# Nanobody recognition of a bacterial short-chain dehydrogenase-like protein

The target is a bacterial short-chain alcohol dehydrogenase-like protein, and the binder is a nanobody (VHH) of 125 residues. Structures and changes in binding alike are computed predictions, not laboratory measurements.

Target sequence: MDLSNVFSLDSKIALITGASKGIGYSIAEVFAAAGAKVVISSRKQDDLDQLAKILRNKGYEVTGIACNVGKLEDLQNLVEKTVEKYGTIDILVNNAAANPVFGPVHETSSDAFDKIMNVNLKAPFELMKLCLPYLRNSSNASVINISSVGGLSPEVGLGIYSVSKAALISMSKVFAKEWGDYKIRVNVICPGLIKTKFSEALWSNEKIMNSMMKMLPIKRVGEPEEIGIMALFLASNSASYTTGAVLTADGGFTI

Starting nanobody: QVQLVESGGGLVQTGGSLRLSCAASGRTGTIYGMGWFRQAPGKEREFVSSIYLIGGLTFYANSVKGRFTISRDNAKNTVYLQMNSLKAEDTAVYYCAAADLMEDSSVRGDDADYWGQGTQVTVSS

Here is the predicted structure of the unmutated complex.
């Protein structure tokens, strides 16, 4: 048995939102290293251009296209430019997210509620629809939605963020059932606490970390690359029988 | 579009106190955090303190812990930095910053979405 190609993404076109840092950037680098041509997207074109240059210097095929996922016209442009550059889309990773608002849920403003739901739920919905014509033509299309352990079991203080991530899990299962006839797999990753700038308030606080270490079977914060490798499996042909799955990478936090 | 206006800077002797204010205006309904950065002549801008606007979680650079206190008046969309026991090394331009509800935005790094013009704080020995 030759295992050297089981996770290959050669000739695949991947579009990844929220890819300028953290989990999204690690997914982009892992996919590019596996042979994919990768479009990285976030709000700031200059940041994306710098990151794409770094990745191209490693020999990877990477293009940055700025997009505010909260704006439908930006999502339309993102898909259009990706297809203009690479001809199709085989893999979609919905990773862009609004930050969690820590505090009592009833103190979440109506504007924040709308922003969180629009970014964390509606944007993946719209982007999947825009990508459908291309995903449908792929021999092994894969959509990966990055949720959170908070979508499985909400934490006090995370409020509407947790609601949005639970909704994303449910929506992913709907699409997985309906898009099976199109041979499009749709799966969810639920990360726990991962070492990113997004989560720095938690992993940089010694008291919080000491308390969490007592609750974690794997007594550390996770690294973004540990999520990237799970995403690689779901994107590859090795996951050909995996759809509607909700994969947890949380050090055992939610068990 | 959010505008940030700082005030309260000035000249003070070592050991003295100042209170900085930063008023946010415009479309502020999705700002989740605000904070203060400072830049001394010839140095890079550095984090001082920040506050999340719901829940009130606060953060401080090690160099200012115990001396500086950040607070917010939600009704006025204003953040305050109370600076006590000032030292010569606190001399800098202090910038207000705000972050929108996006993963790639932060009030603890240079990823903030909105910045004020800065207010000078000078501590004479």
């Amino acid at each position: 048995m030759d295992l050297s190609n089981v996770f290959s993404l050669d000739s695949k076109i991947a579009l990844i939102t929220g890819a300028s840092k953290g989990i999204g950037y690690s997914i982009a680098e892992v996919f590019a290293a596996a042979g994919a041509k990768v479009v990285i997207s976030s709000r700031k074109q200059d940041d994306l251009d710098q990151l794409a240059k770094i990745l191209r210097n490693k020999g990877y095929e990477v293009t940055g296209i700025a997009c505010n996922v909260g704006k439908l016209e930006d999502l339309q442009n993102l898909v259009e430019k990706t297809v203009e550059k690479y001809g199709t889309i085989d893999i979609l990773v919905n990773n862009a997210a609004a930050n969690p608002v820590f505090g009592p849920v009833h103190e979440t403003s109506s504007d924040a509620f709308d922003k969180i739901m629009n970014v964390n739920l509606k944007a993946p919905f719209e982007l999947m629809k825009l990508c459908l014509p291309y995903l449908r033509n792929s021999s092994n299309a894969s959509v990966i939605n990055i949720s959170s352990v908070g979508g499985l079991s909400p934490e006090v203080g995370l409020g509407i963020y947790s609601v949005s991530k639970a909704a994303l899990i449910s929506m992913s299962k709907v699409f997985a059932k309906e898009w099976g006839d199109y041979k499009i797999r749709v799966n969810v990753i639920c990360p726990g606490l991962i070492k990113t700038k997004f989560s720095e308030a938690l992993w940089s606080n010694e008291k919080i970390m000491n308390s969490m270490m007592k609750m974690l079977p794997i007594k550390r914060v996770g690294e973004p690359e540990e999520i990237g490798i799970m995403a690689l499996f779901l994107a590859s042909n090795s996951a050909s029988y995996t759809t509607g799955a909700v994969l947890t990478a949380d050090g055992g936090f939610t068990i | 579009q959010v505008q940030l206006v700082e005030s309260g800077g000035g000249l003070v002797q070592t050991g003295g106190s100042l209170r900085l204010s930063c008023a946010a205006s415009g479309r502020t309904g999705t700002i989740y955090g605000m904070g203060w950065f400072r830049q001394a002549p010839g140095k890079e801008r550095e984090f001082v303190s920040s506050i999340y606007l719901i829940g009130g979680l606060t953060f401080y650079a090690n160099s200012v812990k115990g001396r500086f206190t950040i607070s917010r008046d939600n009704a006025k969309n204003t953040v305050y930095l109370q600076m006590n026991s000032l030292k010569a090394e606190d001399t800098a331009v202090y910038y207000c910053a705000a972050a929108d509800l996006m993963e790639d935005s932060s009030v603890r790094g240079d990823d903030a979405d909105y910045w004020g013009q800065g207010t000078q704080v000078t501590v004479s020995s």

Numbering is sequential along each chain and follows no antibody scheme. The site is built mainly from loops and helices. On the target, K21 and R43 provide positive charge, N99 offers hydrogen bonds, and V101 and A112 present nonpolar surface near K115. The starting nanobody reaches these residues chiefly through CDR3, its third binding loop, with support from CDR1 and CDR2.

Each trial mutates the baseline, meaning the best design so far, and is compared with it.

## Trial 1: L101N and E103Y

Together, the CDR3 mutations L101N and E103Y are predicted to diminish binding sharply. In the baseline, binder L101 rests against target V101, A112 and K115, while binder E103 touches target F198 and pairs its backbone with that of target A97. The variant has no reliably modelled position on the target. Asparagine may be too short and polar to replace leucine, or tyrosine too bulky to replace glutamate, but the effects cannot be separated. Neither mutation is kept.

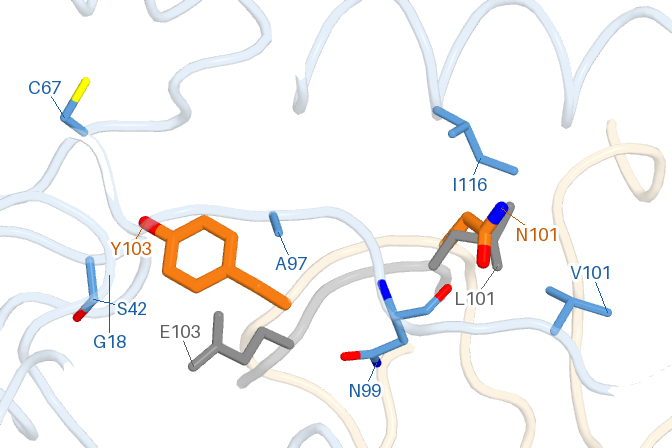
Binder mutations L101N and E103Y, with old side chains in gray, new ones in orange, and target residues including A97, N99 and V101 in blue. Dashes in these pictures mark polar contacts in a single prediction; a bond that most other predictions lack is treated as absent in the text.

## Trial 2: T30I and Y32F

With T30I and Y32F in CDR1, predicted binding is essentially unchanged. Binder I30 lies against target D111 and K115, as the threonine does. Binder F32, lacking tyrosine's hydroxyl, loses the hydrogen bond to target N99 and only grazes it. Elsewhere, binder R27 gains a salt bridge to target D111 and binder I54 meets target F102, while contacts with target A201 and S204 disappear. The gains and losses may offset each other, and the baseline stands.

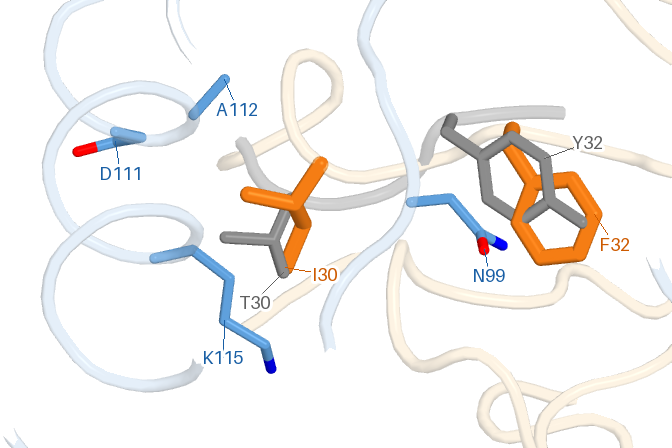
Binder mutations T30I and Y32F beside target N99, D111, A112 and K115.

## Trial 3: G29A, Y52L and S105T

Combining G29A, Y52L and S105T, one in each CDR, greatly reduces predicted binding. Before mutation, the backbones of binder G29 and S105 hydrogen bond to target S109 and N99, respectively, and binder Y52 only brushes target A201. Added methyl groups could crowd those close backbone approaches, although the variant's placement is too uncertain to show this. No single mutation can be blamed, and all are dropped.

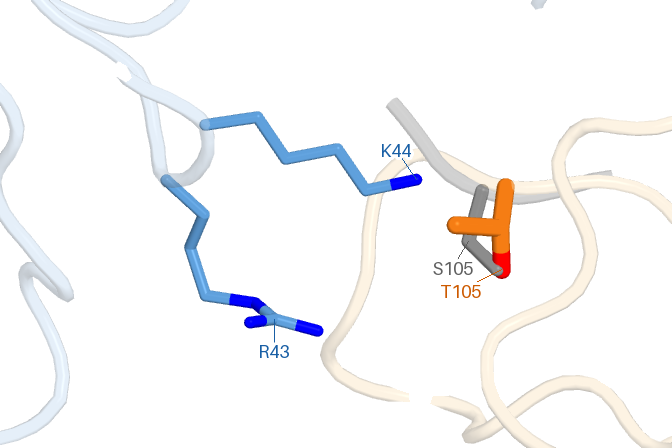
Binder mutation S105T with target R43 and K44.

## Trial 4: G29S and L101R

Predicted binding is much reduced by G29S in CDR1 with L101R in CDR3. No dependable complex emerges, so the explanation rests on the baseline. Serine may disturb the backbone hydrogen bond from binder G29 to target S109. Arginine brings positive charge to a position that faces target K115 and the nonpolar target residues V101 and A112, a plausible mismatch. The starting design remains the baseline.

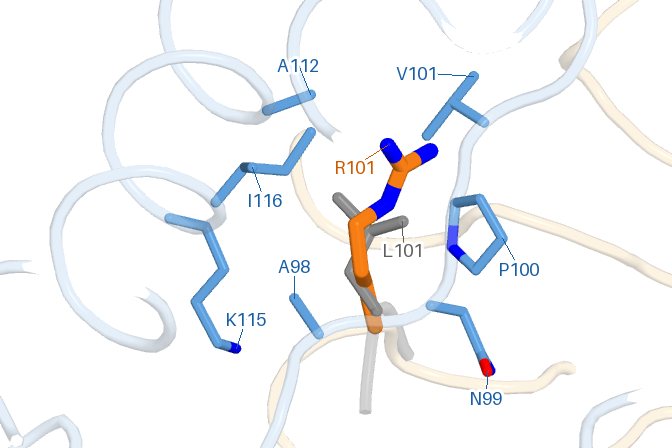
Binder mutation L101R, laid onto the baseline pose, among target V101, A112, K115 and I116.

## Trial 5: I54S

The CDR2 mutation I54S leaves predicted binding about the same. Binder I54 sits against target V101, whereas the smaller serine merely skims target V101 through P104 and E107. Binder Y52 meanwhile settles against target F102, which may compensate. A large hydrophobic side chain thus seems dispensable at position 54, but serine offers no clear advantage and is not adopted.

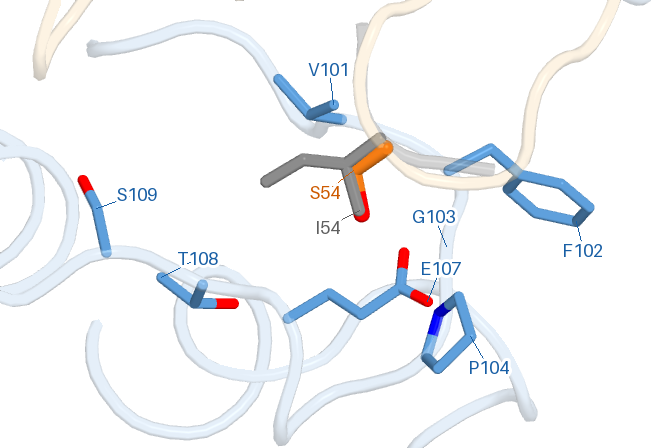
Binder mutation I54S next to target V101, F102, G103, P104 and E107.

## Trial 6: D104V

On its own, D104V in CDR3 is predicted to diminish binding severely. Binder D104 lies against target K21 and forms a salt bridge with target R43. Valine has neither the charge nor the side-chain oxygens to engage this basic patch, and the variant cannot be placed with confidence. The aspartate probably helps anchor the loop, and it stays.

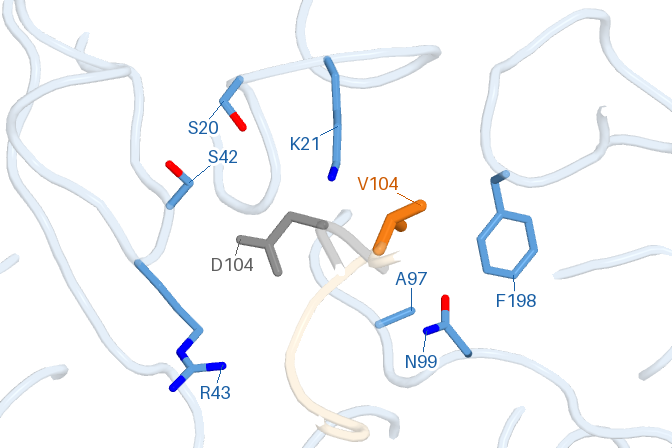
Binder mutation D104V near target S20, K21, S42 and R43.

## Trial 7: T30I, I31T and L101Y

With T30I and I31T in CDR1 and L101Y in CDR3, predicted binding is improved. Binder Y101 retains leucine's contacts with target V101 and A112, trades target K115 for I116, and forms a backbone-to-backbone hydrogen bond with target N99. Binder I30 only grazes target D111, and position 31 makes no stable contact before or after.

The surroundings adjust too. Binder R27 gains a salt bridge to target D111, the backbones of binder G29 and target A112 hydrogen bond, and binder Y32 takes over from I54 against target V101. The aromatic ring at 101 may cover the nonpolar patch more fully than leucine, though its contribution is not isolated. All three mutations enter the baseline.

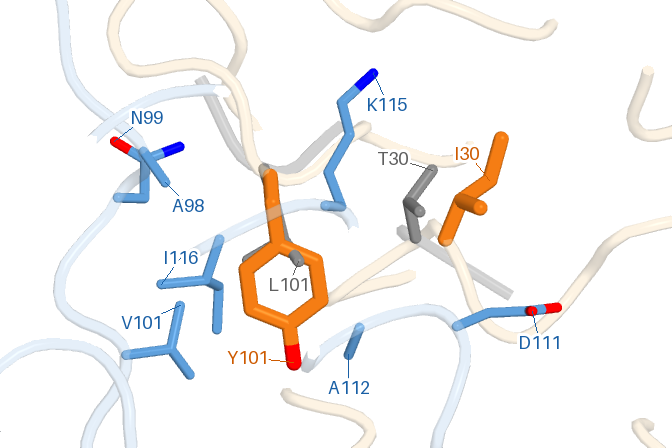
Binder mutations L101Y and T30I with target N99, V101, D111, A112 and I116.

## Trial 8: G29S, I54S and Y101L

G29S, I54S and the reversion Y101L together reduce predicted binding. Binder S29 hydrogen bonds to target D111 in place of glycine's backbone bonds to target S109 and A112. Binder S54 bonds to the backbone of target F102, replacing isoleucine's packing on target G103, E107 and T108. Binder L101 keeps the backbone pairing with target N99 but contacts target K115 instead of I116.

In addition, binder Y32 and Y52 leave target V101, binder G55 loses its bond to target E107, and binder D111 approaches the like-charged target D47. The new hydrogen bonds apparently do not repay these combined costs, and the baseline is retained.

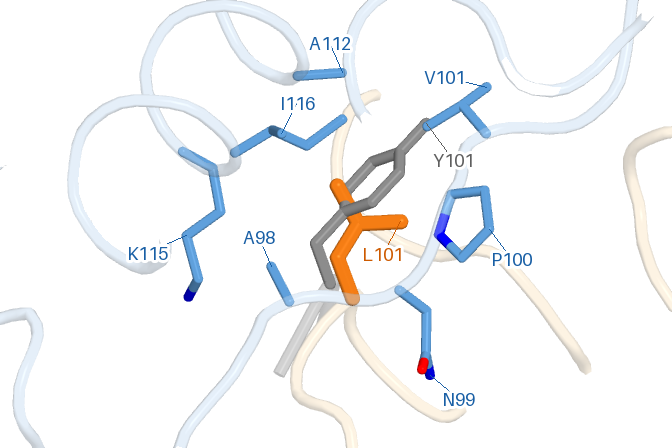
Binder mutation Y101L among target N99, V101, A112, K115 and I116.

## Trial 9: G29K

Predicted binding falls steeply with G29K alone. In the baseline, this CDR1 glycine hydrogen bonds through its backbone to target S109 and A112, whereas the lysine variant has no trustworthy binding arrangement. Glycine's small size or backbone flexibility probably permits the close approach. That reading also fits the alanine and serine variants, although they carry other mutations. Glycine is kept.

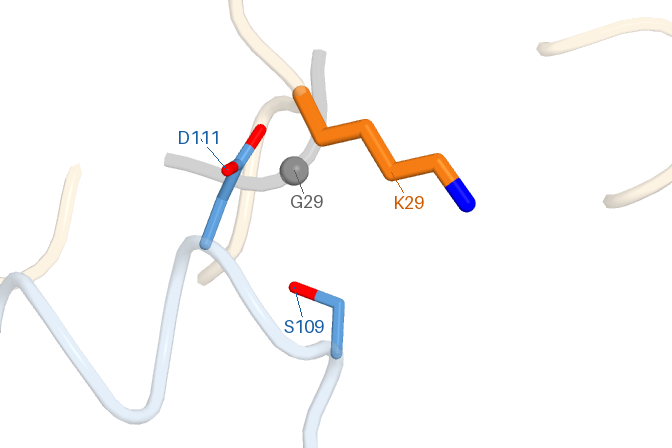
Binder mutation G29K, laid onto the baseline pose, beside target S109 and D111.

## Trial 10: D104T

The CDR3 mutation D104T is predicted to diminish binding. Binder D104 now engages target R43 through packing, a salt bridge and a hydrogen bond to the arginine's backbone. Threonine offers that residue only a hydrogen bond. New links from binder S105 to target R43 and from binder D111 to target K44 seem not to make up the difference. The setback is smaller than with the similarly shaped valine, suggesting that a hydroxyl partly substitutes for the carboxylate. Aspartate remains in the baseline.

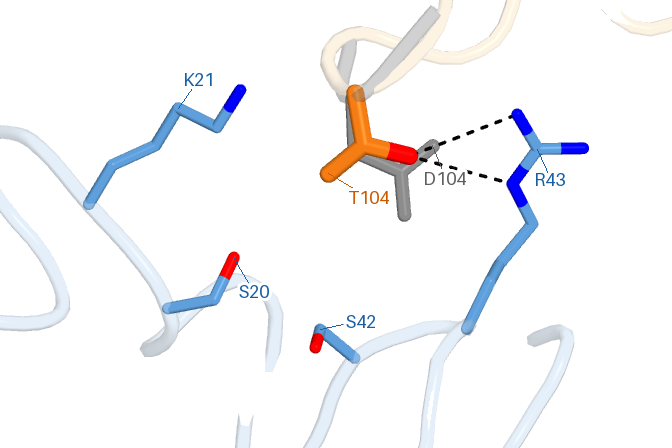
Binder mutation D104T with target S20, K21, S42 and R43.

## Trial 11: Y32N, G55A and M102L

When Y32N, G55A and M102L are made across the three CDRs, predicted binding is greatly reduced. In the baseline, binder Y32 leans on target N99 and V101, and the backbone of binder G55 bonds to target E107. Binder M102 lies along target R43, K115 and V119, its backbone bonded to target N99. Losing the ring, restricting the glycine backbone or introducing a branched chain could each be responsible, but the modelled complex is too uncertain to say. None is carried forward.

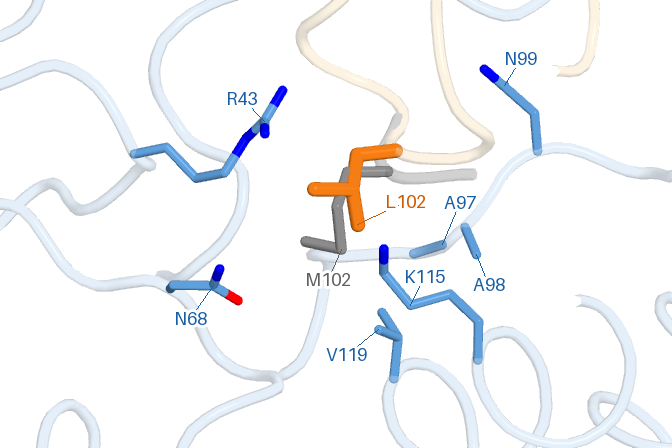
Binder mutation M102L among target R43, N99, K115 and V119.

## Trial 12: M102Q and D111G

The CDR3 pair M102Q and D111G is predicted to boost binding. Binder Q102 still lies along target R43 and K115, and it hydrogen bonds to target N68 while giving up target V119 and N99. Binder G111 lacks the aspartate's salt bridge to target K21 and only brushes target R43 and K44.

Binder Y101 and E103 lose their backbone pairings with target N99 and A97, and the glutamate instead engages target S42 and R43. Binder I30 also closes on target D111. Glutamine, unbranched like methionine but polar at its tip, may suit these charged surroundings, while glycine may let the loop resettle. Neither can be credited alone, and both join the baseline.

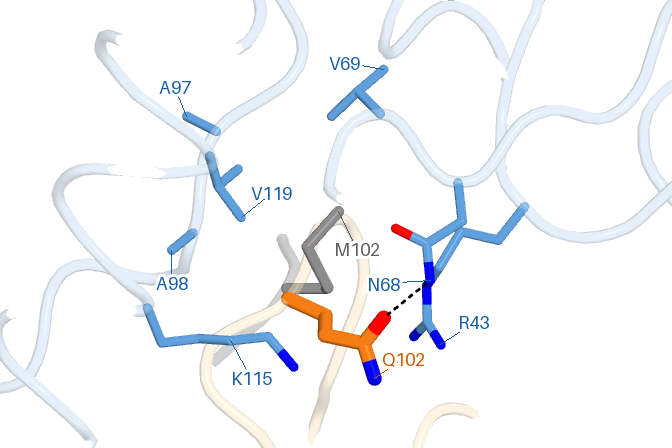
Binder mutation M102Q with target R43, N68, K115 and V119.

## Trial 13: A112V

Predicted binding is improved by A112V in the binder's CDR3. Neither alanine nor valine touches the target consistently. Binder R27 and D100 lose their salt bridges to target D111 and K115, respectively, and binder Q102 loses its hydrogen bond to target N68. The contacts do not explain the gain, though an indirect effect on loop shape is possible. The variant becomes the baseline.

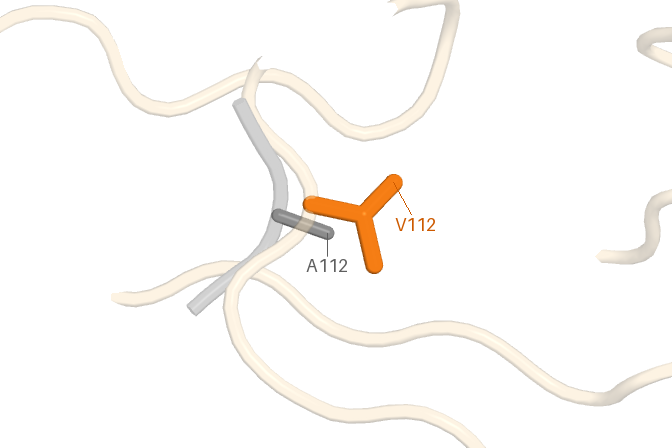
Binder mutation A112V, with no target residue close enough to be drawn.

## Trial 14: G55H and D104Y

G55H in CDR2 with D104Y in CDR3 strongly reduces predicted binding. Beforehand, the backbone of binder G55 bonds to target E107, while binder D104 hydrogen bonds to target S20 and rests on target K21. The variant finds no convincing placement. Either ring could crowd the interface, and a cost for removing the carboxylate would agree with the valine and threonine results. Both mutations are discarded.

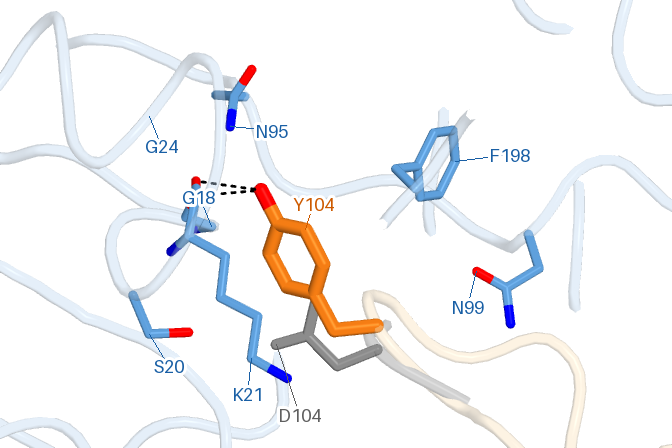
Binder mutation D104Y near target G18, S20, K21 and F198.

## The resulting design

The best design comes from trial 13 and carries T30I, I31T, L101Y, M102Q, D111G and A112V. Its predicted binding is greatly improved over the start, and its interface is modelled with confidence.

Final nanobody: QVQLVESGGGLVQTGGSLRLSCAASGRTGITYGMGWFRQAPGKEREFVSSIYLIGGLTFYANSVKGRFTISRDNAKNTVYLQMNSLKAEDTAVYYCAAADYQEDSSVRGDGVDYWGQGTQVTVSS

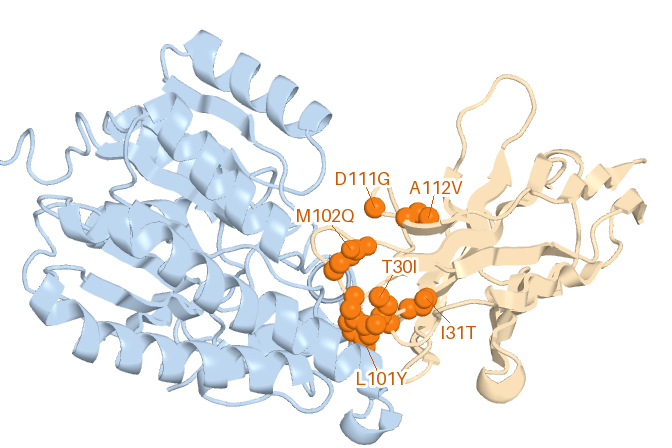
The whole final complex, with the target in pale blue, the binder in pale orange, and side chains that differ from the start as orange spheres.

## What this target asks of a binder

CDR3 carries much of the modelled interface. The predictions favor a large, uncharged side chain at binder position 101, where tyrosine covers target V101, A112 and I116, and a flexible, unbranched one at 102, where glutamine lies along target R43. Both preferences come from combined mutations. The case for aspartate at binder position 104, beside target S20 and K21, is more direct. Binder D110 and D113 extend the acidic complement through salt bridges to target K197 and R43.

Backbone contacts matter alongside these side chains. The favored design keeps binder G29 and G55 bonded to target S109 and E107, and binder E103 and S105 bonded to target R43 and N99. Binder Y32 and Y52 add aromatic packing against target V101. Binder position 54 tolerates serine, and valine is preferred to alanine at binder position 112 despite making no steady contact.

The predictions argue most clearly against removing the charge of binder D104 or putting a large side chain at binder position 29. More tentatively, they disfavor asparagine or arginine at binder position 101 and the replacement of either G29 or G55 with even a small residue.